A glutamate on one helix of the macrolide export protein MacB offers a negative charge beside an otherwise largely hydrophobic patch. Here a nanobody was mutated against that site, with each variant built on and compared with the parent sequence, the best design up to that point. Every effect comes from rating a modelled interface, so structures and outcomes alike were computed, not measured.

The target sequence was: MSVADAYRSQDSSDNVAGTRPNATSIRNLQKHYVLKSETVKALRGVSFDVPEGDYVAIMGPSGSGKSTLLNLLGCLDKPTSGSLLLGNDDIAMMTDDQLAEIRSERIGFVFQSYNLIQQLTVVENIQVPLFYQGKLGGKEYQRAVTLASRVGLGDRLDHRPTQLSGGQQQRVAIARSLVNDPYFVLADEPTGNLDSVTTEEILSLFDELNAEGRTIILVTHEDEVAERAKRVVRLKDGLLHTDTLNDPARREAAKKRQALHAAEIAAQE

The starting nanobody was: QVQLVETGGGLVQPGGSLRLSCTASGFTSSTSIRTWYRQAPGKQRELVAVIITAIGLTNYTDSVRGRFTISRDNTKNMVYLQMNSLKPEDTAVYYCNVSYSDSWGQGTQVTVSS

Modelled complex:
Amino acid sequence: MSVADAYRSQDSSDNVAGTRPNATSIRNLQKHYVLKSETVKALRGVSFDVPEGDYVAIMGPSGSGKSTLLNLLGCLDKPTSGSLLLGNDDIAMMTDDQLAEIRSERIGFVFQSYNLIQQLTVVENIQVPLFYQGKLGGKEYQRAVTLASRVGLGDRLDHRPTQLSGGQQQRVAIARSLVNDPYFVLADEPTGNLDSVTTEEILSLFDELNAEGRTIILVTHEDEVAERAKRVVRLKDGLLHTDTLNDPARREAAKKRQALHAAEIAAQE
Amino acid sequence: QVQLVETGGGLVQPGGSLRLSCTASGFTSSTSIRTWYRQAPGKQRELVAVIITAIGLTNYTDSVRGRFTISRDNTKNMVYLQMNSLKPEDTAVYYCNVSYSDSWGQGTQVTVSS
């Protein structure tokens, strides 16, 4: 059953028991870039919802619109038309200052290249979003410490990125993405620089965070990464091509297969 | 152990200026976060300014933004608070801190009175 069918069955006006509010809701989302002699229609009307607690992989070939969709979800750009709700706020109606504010407060970014500040420690890197929000107290510091421990770096709080593996750097970035309690984590190719063993570690962390109720949207070209998500949204030519659920048994089989492969590789090292 | 010494307080008229200094010793190099707090009589200690000394990034509570400037001299391991356009409500004992620790110095009294 596609997620579109599940969404349609839950579009009644009553608050049905078990229905989760949407972390983001997208309706007829269009994005056009006007160039010198042509207009590029990067998104041509995309619609889907991401309920709180979902785990969505966005896929598609080059030119499909997935990078454009990532930029819109990240509030790095505005749609040409349609709507994109973050919680109850439509970014299409926002000023640039409002976009910057919601981007910093409500979206947790995870980048392929980590984007850690090399001069700062683990805990300081996690604190940066709080610092920009004016959340400067000891309570906020302790939240950053707790997140560092949650991602397995509680004994490395004073380490700097040059003292960390790529996987450890990505764990810092994941902790940083969570510190403002965002509507969702938005991950752009989060394992693209990682080997299979480290990829499994990072995907297991995402699995755990999602199981705890965190909403995750990731963009990837790797089928193995997409197999871990609760659903896969595929784009083609700026349109939603498919929106497919991964049933729990298939997700568990994918986790076991990938963990076994990672263990086999680790044993050779 | 961390030892913190605040200096530079005094009596000043409204609209005047003072420069506070914080000397910190005995702390590890594990963090670069330095803070100023203040505590008025009968009130809880409140945050005033923060600096991440490794990169010079600063932030302030709204009541002092635009009037106070936190700065550092990393070679001397010192942090300063330049206080301009002082108001009677700025009267307090000012404390510096390292990494939100429970270690406090004696503070330095700032009194703004005509």

Numbering runs sequentially along each chain, not by an antibody scheme. At the start, the nanobody's CDR1 loop met that glutamate, Glu124, while CDR2 covered the target's Leu120, Phe131 and Leu136. Tyr100 in CDR3 lay along the target from Leu136 to Tyr141.

The first variant changed threonine 31 to serine, serine 32 to asparagine, threonine 53 to serine and serine 99 to glycine. It ranked better and became the parent sequence. In CDR1, Ser31 hydrogen-bonded to Glu124, which threonine had only grazed. Asn32 kept the serine's bonds to Glu124 and also reached the target's Leu120 and Gln119 backbone. Neither Ser53 nor Gly99 engaged the target consistently. The richer polar network plausibly helped, though no mutation was isolated.

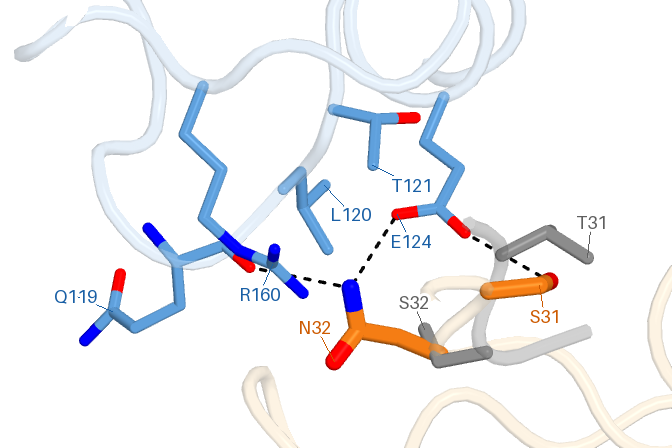
Serine 32 to asparagine and threonine 31 to serine near Gln119, Leu120 and Glu124, with old side chains gray, new ones orange and target residues blue. In every panel, a dashed line is a polar contact in that particular model; the description keeps to bonds found in a majority of the models.

Asparagine 32 to arginine was then paired with tyrosine 100 to phenylalanine, and predicted affinity fell sharply. Despite its complementary charge, Arg32 only brushed Glu124, and the hydrogen bonds from positions 30 to 32 vanished. Phe100 still lay against the target but, lacking a hydroxyl, made no bond to the Leu136 backbone. Either loss could have mattered.

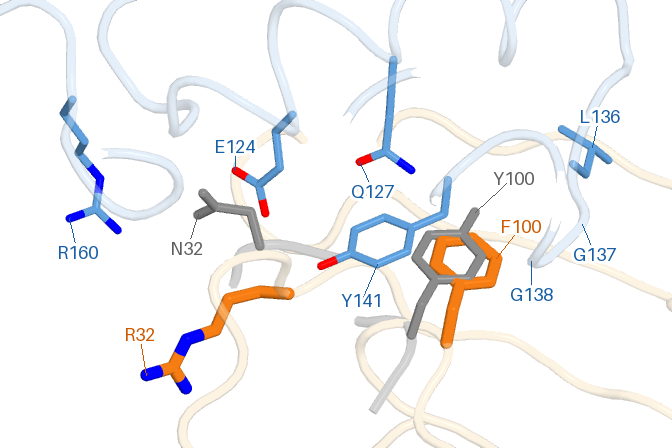
Tyrosine 100 to phenylalanine and asparagine 32 to arginine, with the target's Glu124, Leu136 and Tyr141.

Another variant combined serine 30 to arginine, asparagine 32 to arginine, isoleucine 33 to leucine and tyrosine 100 to histidine. It ranked far worse. The complex could not be modelled reliably, so the new contacts were unknown. The replaced residues had touched the target's Arg160, Glu124, Phe131 and Leu136, spanning much of the site.

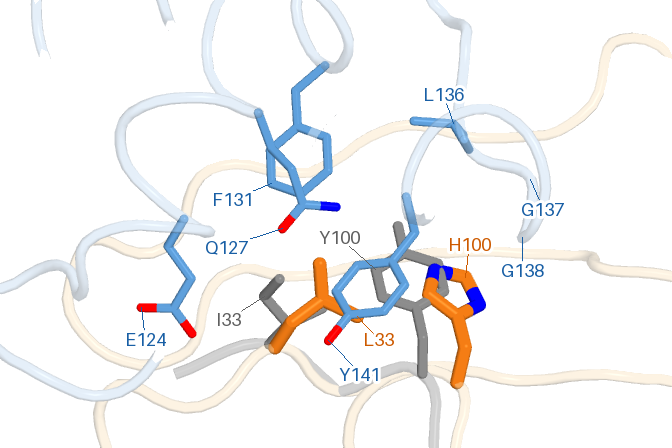
Tyrosine 100 to histidine and isoleucine 33 to leucine, with the target's Glu124, Phe131 and Leu136.

With isoleucine 33 to valine and isoleucine 52 to valine, predicted affinity rose, and both were carried forward. Val33 still rested against Glu124 and Phe131, and Val52 in CDR2 against Phe131. The unchanged contacts did not explain the gain, although branched side chains one carbon smaller may have fitted more comfortably around the ring.

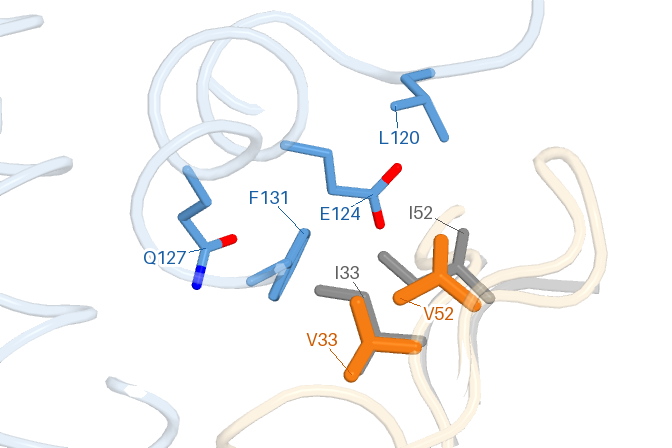
Isoleucine 33 to valine and isoleucine 52 to valine beside the target's Glu124 and Phe131.

Serine 30 to asparagine, together with serine 53 to threonine, was predicted to be beneficial and gave the new parent sequence. Ser30 had bonded through its backbone to the target's Arg160, whereas Asn30 leaned on Asp158 and hydrogen-bonded to its backbone. The nanobody's Val50 also regained an earlier contact with Phe131. Because position 53 stayed clear of the target, the asparagine seemed the likelier contributor.

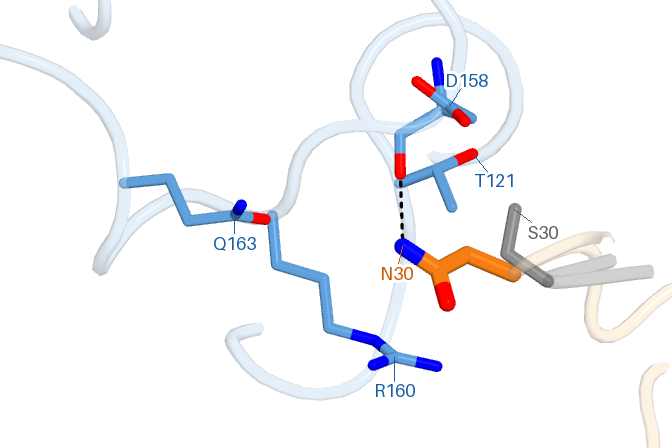
Serine 30 to asparagine near the target's Asp158 and Arg160.

Next came asparagine 30 to aspartate, serine 31 to valine, asparagine 32 to lysine and isoleucine 55 to leucine. Predicted binding was much weaker, and no dependable arrangement of the complex emerged. Valine removed the hydroxyl facing Glu124, lysine replaced a well-connected amide, and aspartate may have been repelled by Asp158. Ile55 had contacted the target's Ile117 and Leu120.

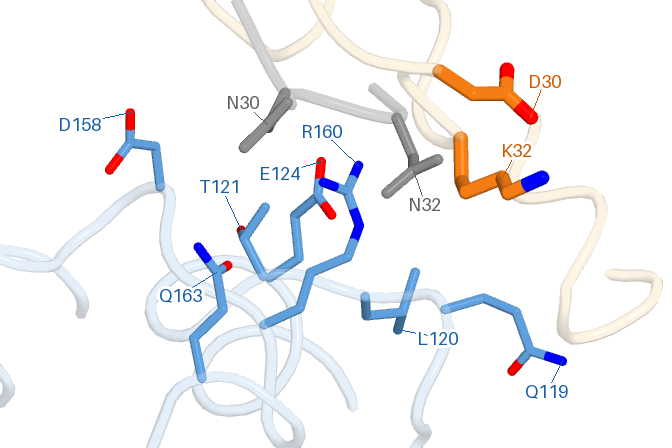
Asparagine 32 to lysine and asparagine 30 to aspartate, with the target's Gln119, Glu124 and Asp158.

In CDR2, isoleucine 55 to valine with asparagine 59 to leucine ranked far worse. The shorter Val55 kept Ile117 but no longer reached Leu120. Leu59 stayed against Leu136, yet its hydrocarbon side chain could not reproduce the hydrogen bond to the Phe131 backbone. Val50 lost Phe131 too, suggesting a looser fit over the hydrophobic patch.

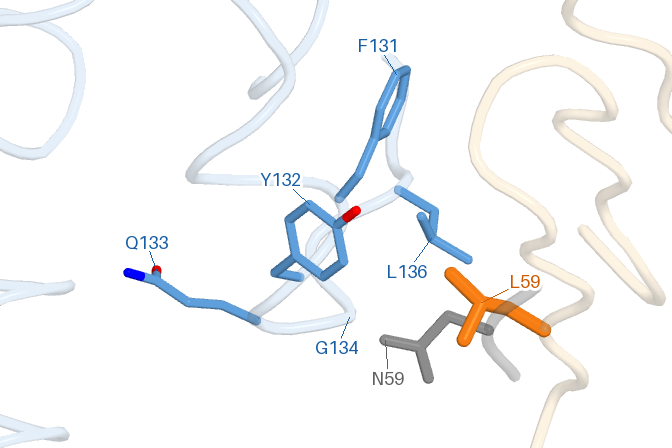
Asparagine 59 to leucine near the target's Phe131 and Leu136.

Asparagine 30 to phenylalanine and alanine 54 to isoleucine were together predicted to be strongly deleterious. Phe30 gave up Asp158, leaving a backbone bond to Arg160. Ile54 settled against Gln119, which alanine had scarcely reached. Added hydrophobic bulk may have been a poor match for these polar target residues.

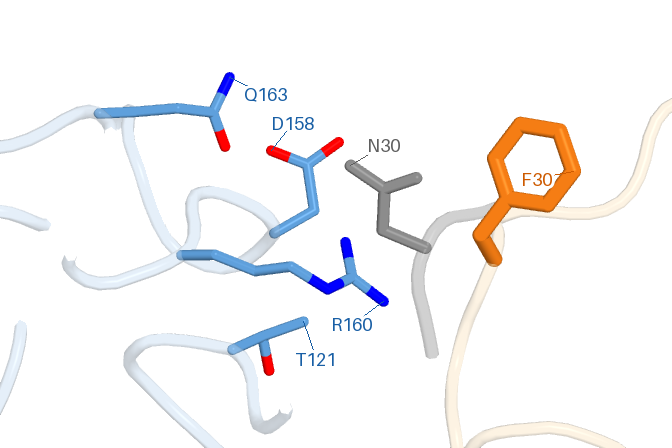
Asparagine 30 to phenylalanine near the target's Asp158 and Arg160.

When asparagine 30 to serine accompanied tyrosine 100 to arginine, predicted affinity decreased steeply. Ser30 traded Asp158 for Arg160 again. Arg100 touched only Tyr141, abandoning Leu136 and Gly137, and the nanobody's Ile55 lost Leu120. A flexible, charged chain probably covered this surface less well than a flat ring.

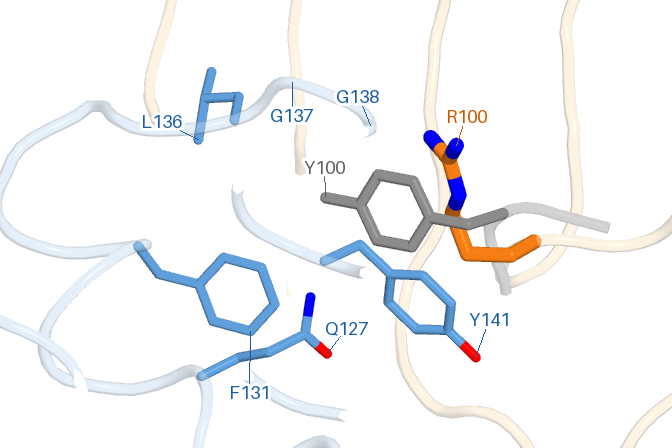
Tyrosine 100 to arginine, with the target's Leu136, Gly137 and Tyr141.

The following variant carried asparagine 30 to serine, serine 31 to tyrosine, leucine 57 to serine and glycine 99 to serine. It ranked far below the parent sequence. Its placement on the target was too uncertain to read contacts. Plausibly, tyrosine crowded the space near Glu124, or serine could not replace the hydrophobic contact of Leu57 with Phe131 and Tyr132.

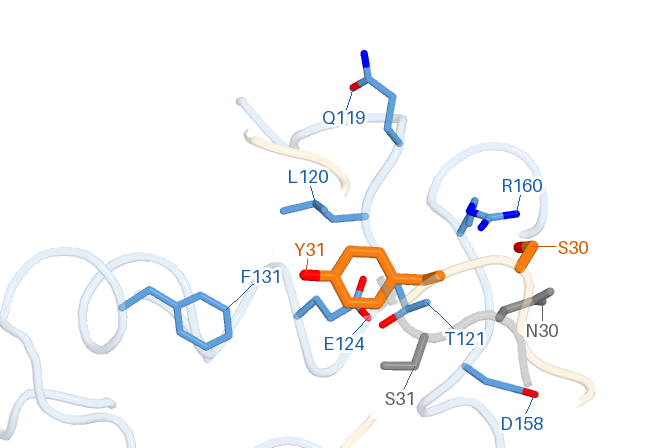
Serine 31 to tyrosine and asparagine 30 to serine, laid onto the parent's pose, near the target's Glu124 and Asp158.

Serine 31 to glycine plus asparagine 59 to serine was predicted to be neutral, so the parent sequence stayed. Gly31 bonded to Glu124 through its backbone, while Ser59 kept Leu136 but lost the Phe131 hydrogen bond. Elsewhere, Asn32 and Tyr100 lost their bonds to the target's backbone, and Val33 left Glu124. New contacts from the nanobody's Ser29 to Thr121, Leu157 and Asp158 may have compensated. Those lost bonds were therefore apparently not indispensable.

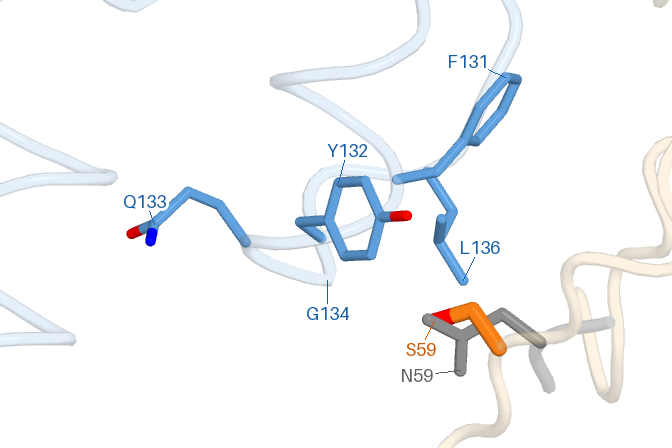
Asparagine 59 to serine beside the target's Phe131 and Leu136.

For asparagine 30 to serine, serine 31 to threonine, glycine 99 to serine and tyrosine 100 to histidine, predicted binding was far weaker. Ser30 moved from Asp158 to Glu124, Thr31 disengaged, and Asn32 lost its backbone bond to Glu124. Ser99 just skimmed Tyr141. His100 retained the hydrogen bond to the Leu136 backbone but no longer nestled against that residue, so this bond alone could not preserve the ranking.

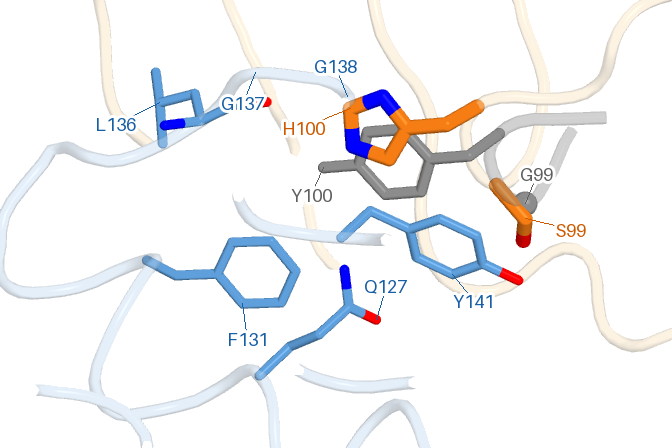
Tyrosine 100 to histidine and glycine 99 to serine, with the target's Leu136, Gly137 and Tyr141.

Serine 31 to arginine and glycine 99 to asparagine left predicted affinity about the same, and neither was kept. Arg31 exchanged the hydrogen bond to Glu124 for a salt bridge with Asp158, while Asn99 made only glancing contacts. Exposed salt bridges compete with water, which may explain the even trade.

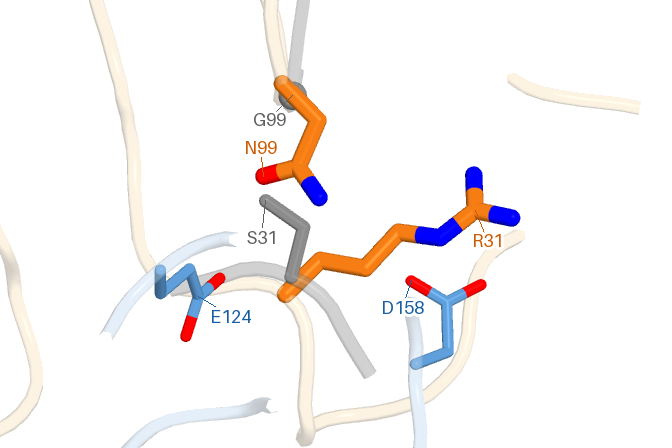
Serine 31 to arginine and glycine 99 to asparagine, with the target's Glu124 and Asp158.

Valine 33 to tryptophan with asparagine 59 to valine was predicted to be highly deleterious, and the modelling yielded no trustworthy complex. Tryptophan may have overfilled the space that valine occupied by Glu124 and Phe131. Val59 also lacked the amide suited to bonding with the Phe131 backbone.

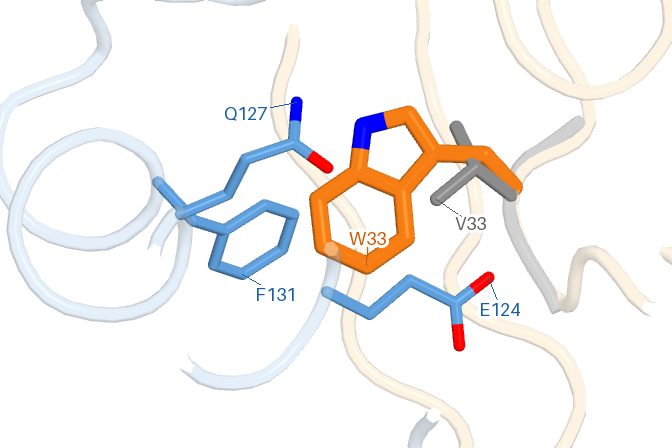
Valine 33 to tryptophan near the target's Glu124, Gln127 and Phe131.

A further variant introduced asparagine 30 to glycine, serine 31 to glycine, glycine 99 to isoleucine and tyrosine 100 to aspartate. Predicted affinity fell a long way, with no credible binding geometry to inspect. The glycines removed side chains facing Asp158 and Glu124 and may have loosened CDR1, while aspartate offered little to cover Leu136 and Tyr141.

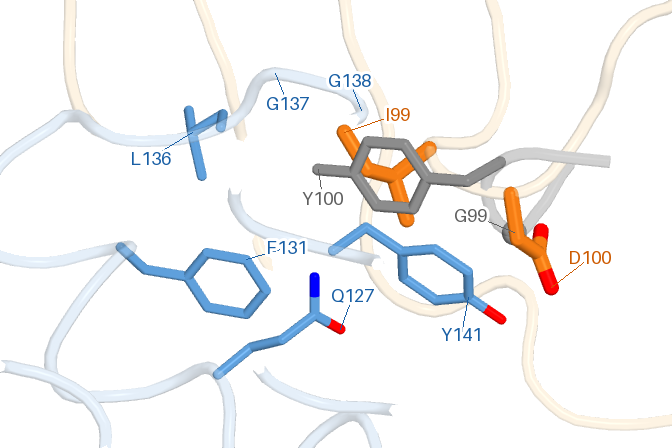
Tyrosine 100 to aspartate and glycine 99 to isoleucine, with the target's Leu136, Gly137 and Tyr141.

The best design was thus the fifth variant, which ranked far better than the start and had a confidently predicted interface. It differed from the start by Asn30, Ser31, Asn32, Val33, Val52 and Gly99.

Its sequence was: QVQLVETGGGLVQPGGSLRLSCTASGFTSNSNVRTWYRQAPGKQRELVAVIVTAIGLTNYTDSVRGRFTISRDNTKNMVYLQMNSLKPEDTAVYYCNVGYSDSWGQGTQVTVSS

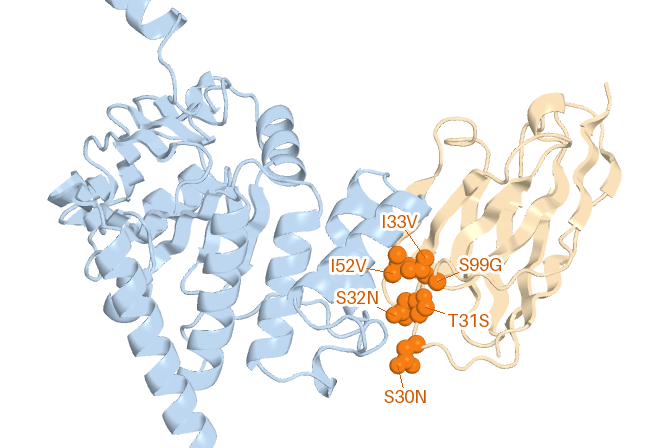
The whole final complex, with the target pale blue, the nanobody pale orange and side chains that differ from the start as orange spheres.

Overall, the predictions favored compact, neutral hydrogen-bonding side chains in CDR1: Asn30 against the target's Asp158, Ser31 at Glu124, and Asn32 linking Glu124 with Gln119. Position 31 also tolerated glycine or arginine in the combinations tried. The hydrophobic patch favored modest aliphatic residues, with Val33, Val50, Val52 and Leu57 around Phe131, Ile55 on Ile117 and Leu120, and framework Leu47 on Leu136. Beside Leu136, a small polar residue suited position 59 and tyrosine suited position 100.

Since mutations always came in groups, the warnings apply to combinations. The predictions argued against long, positively charged side chains at position 32, bulky aromatics at 30, 31 or 33, hydrophobic residues at 59, and replacing Tyr100.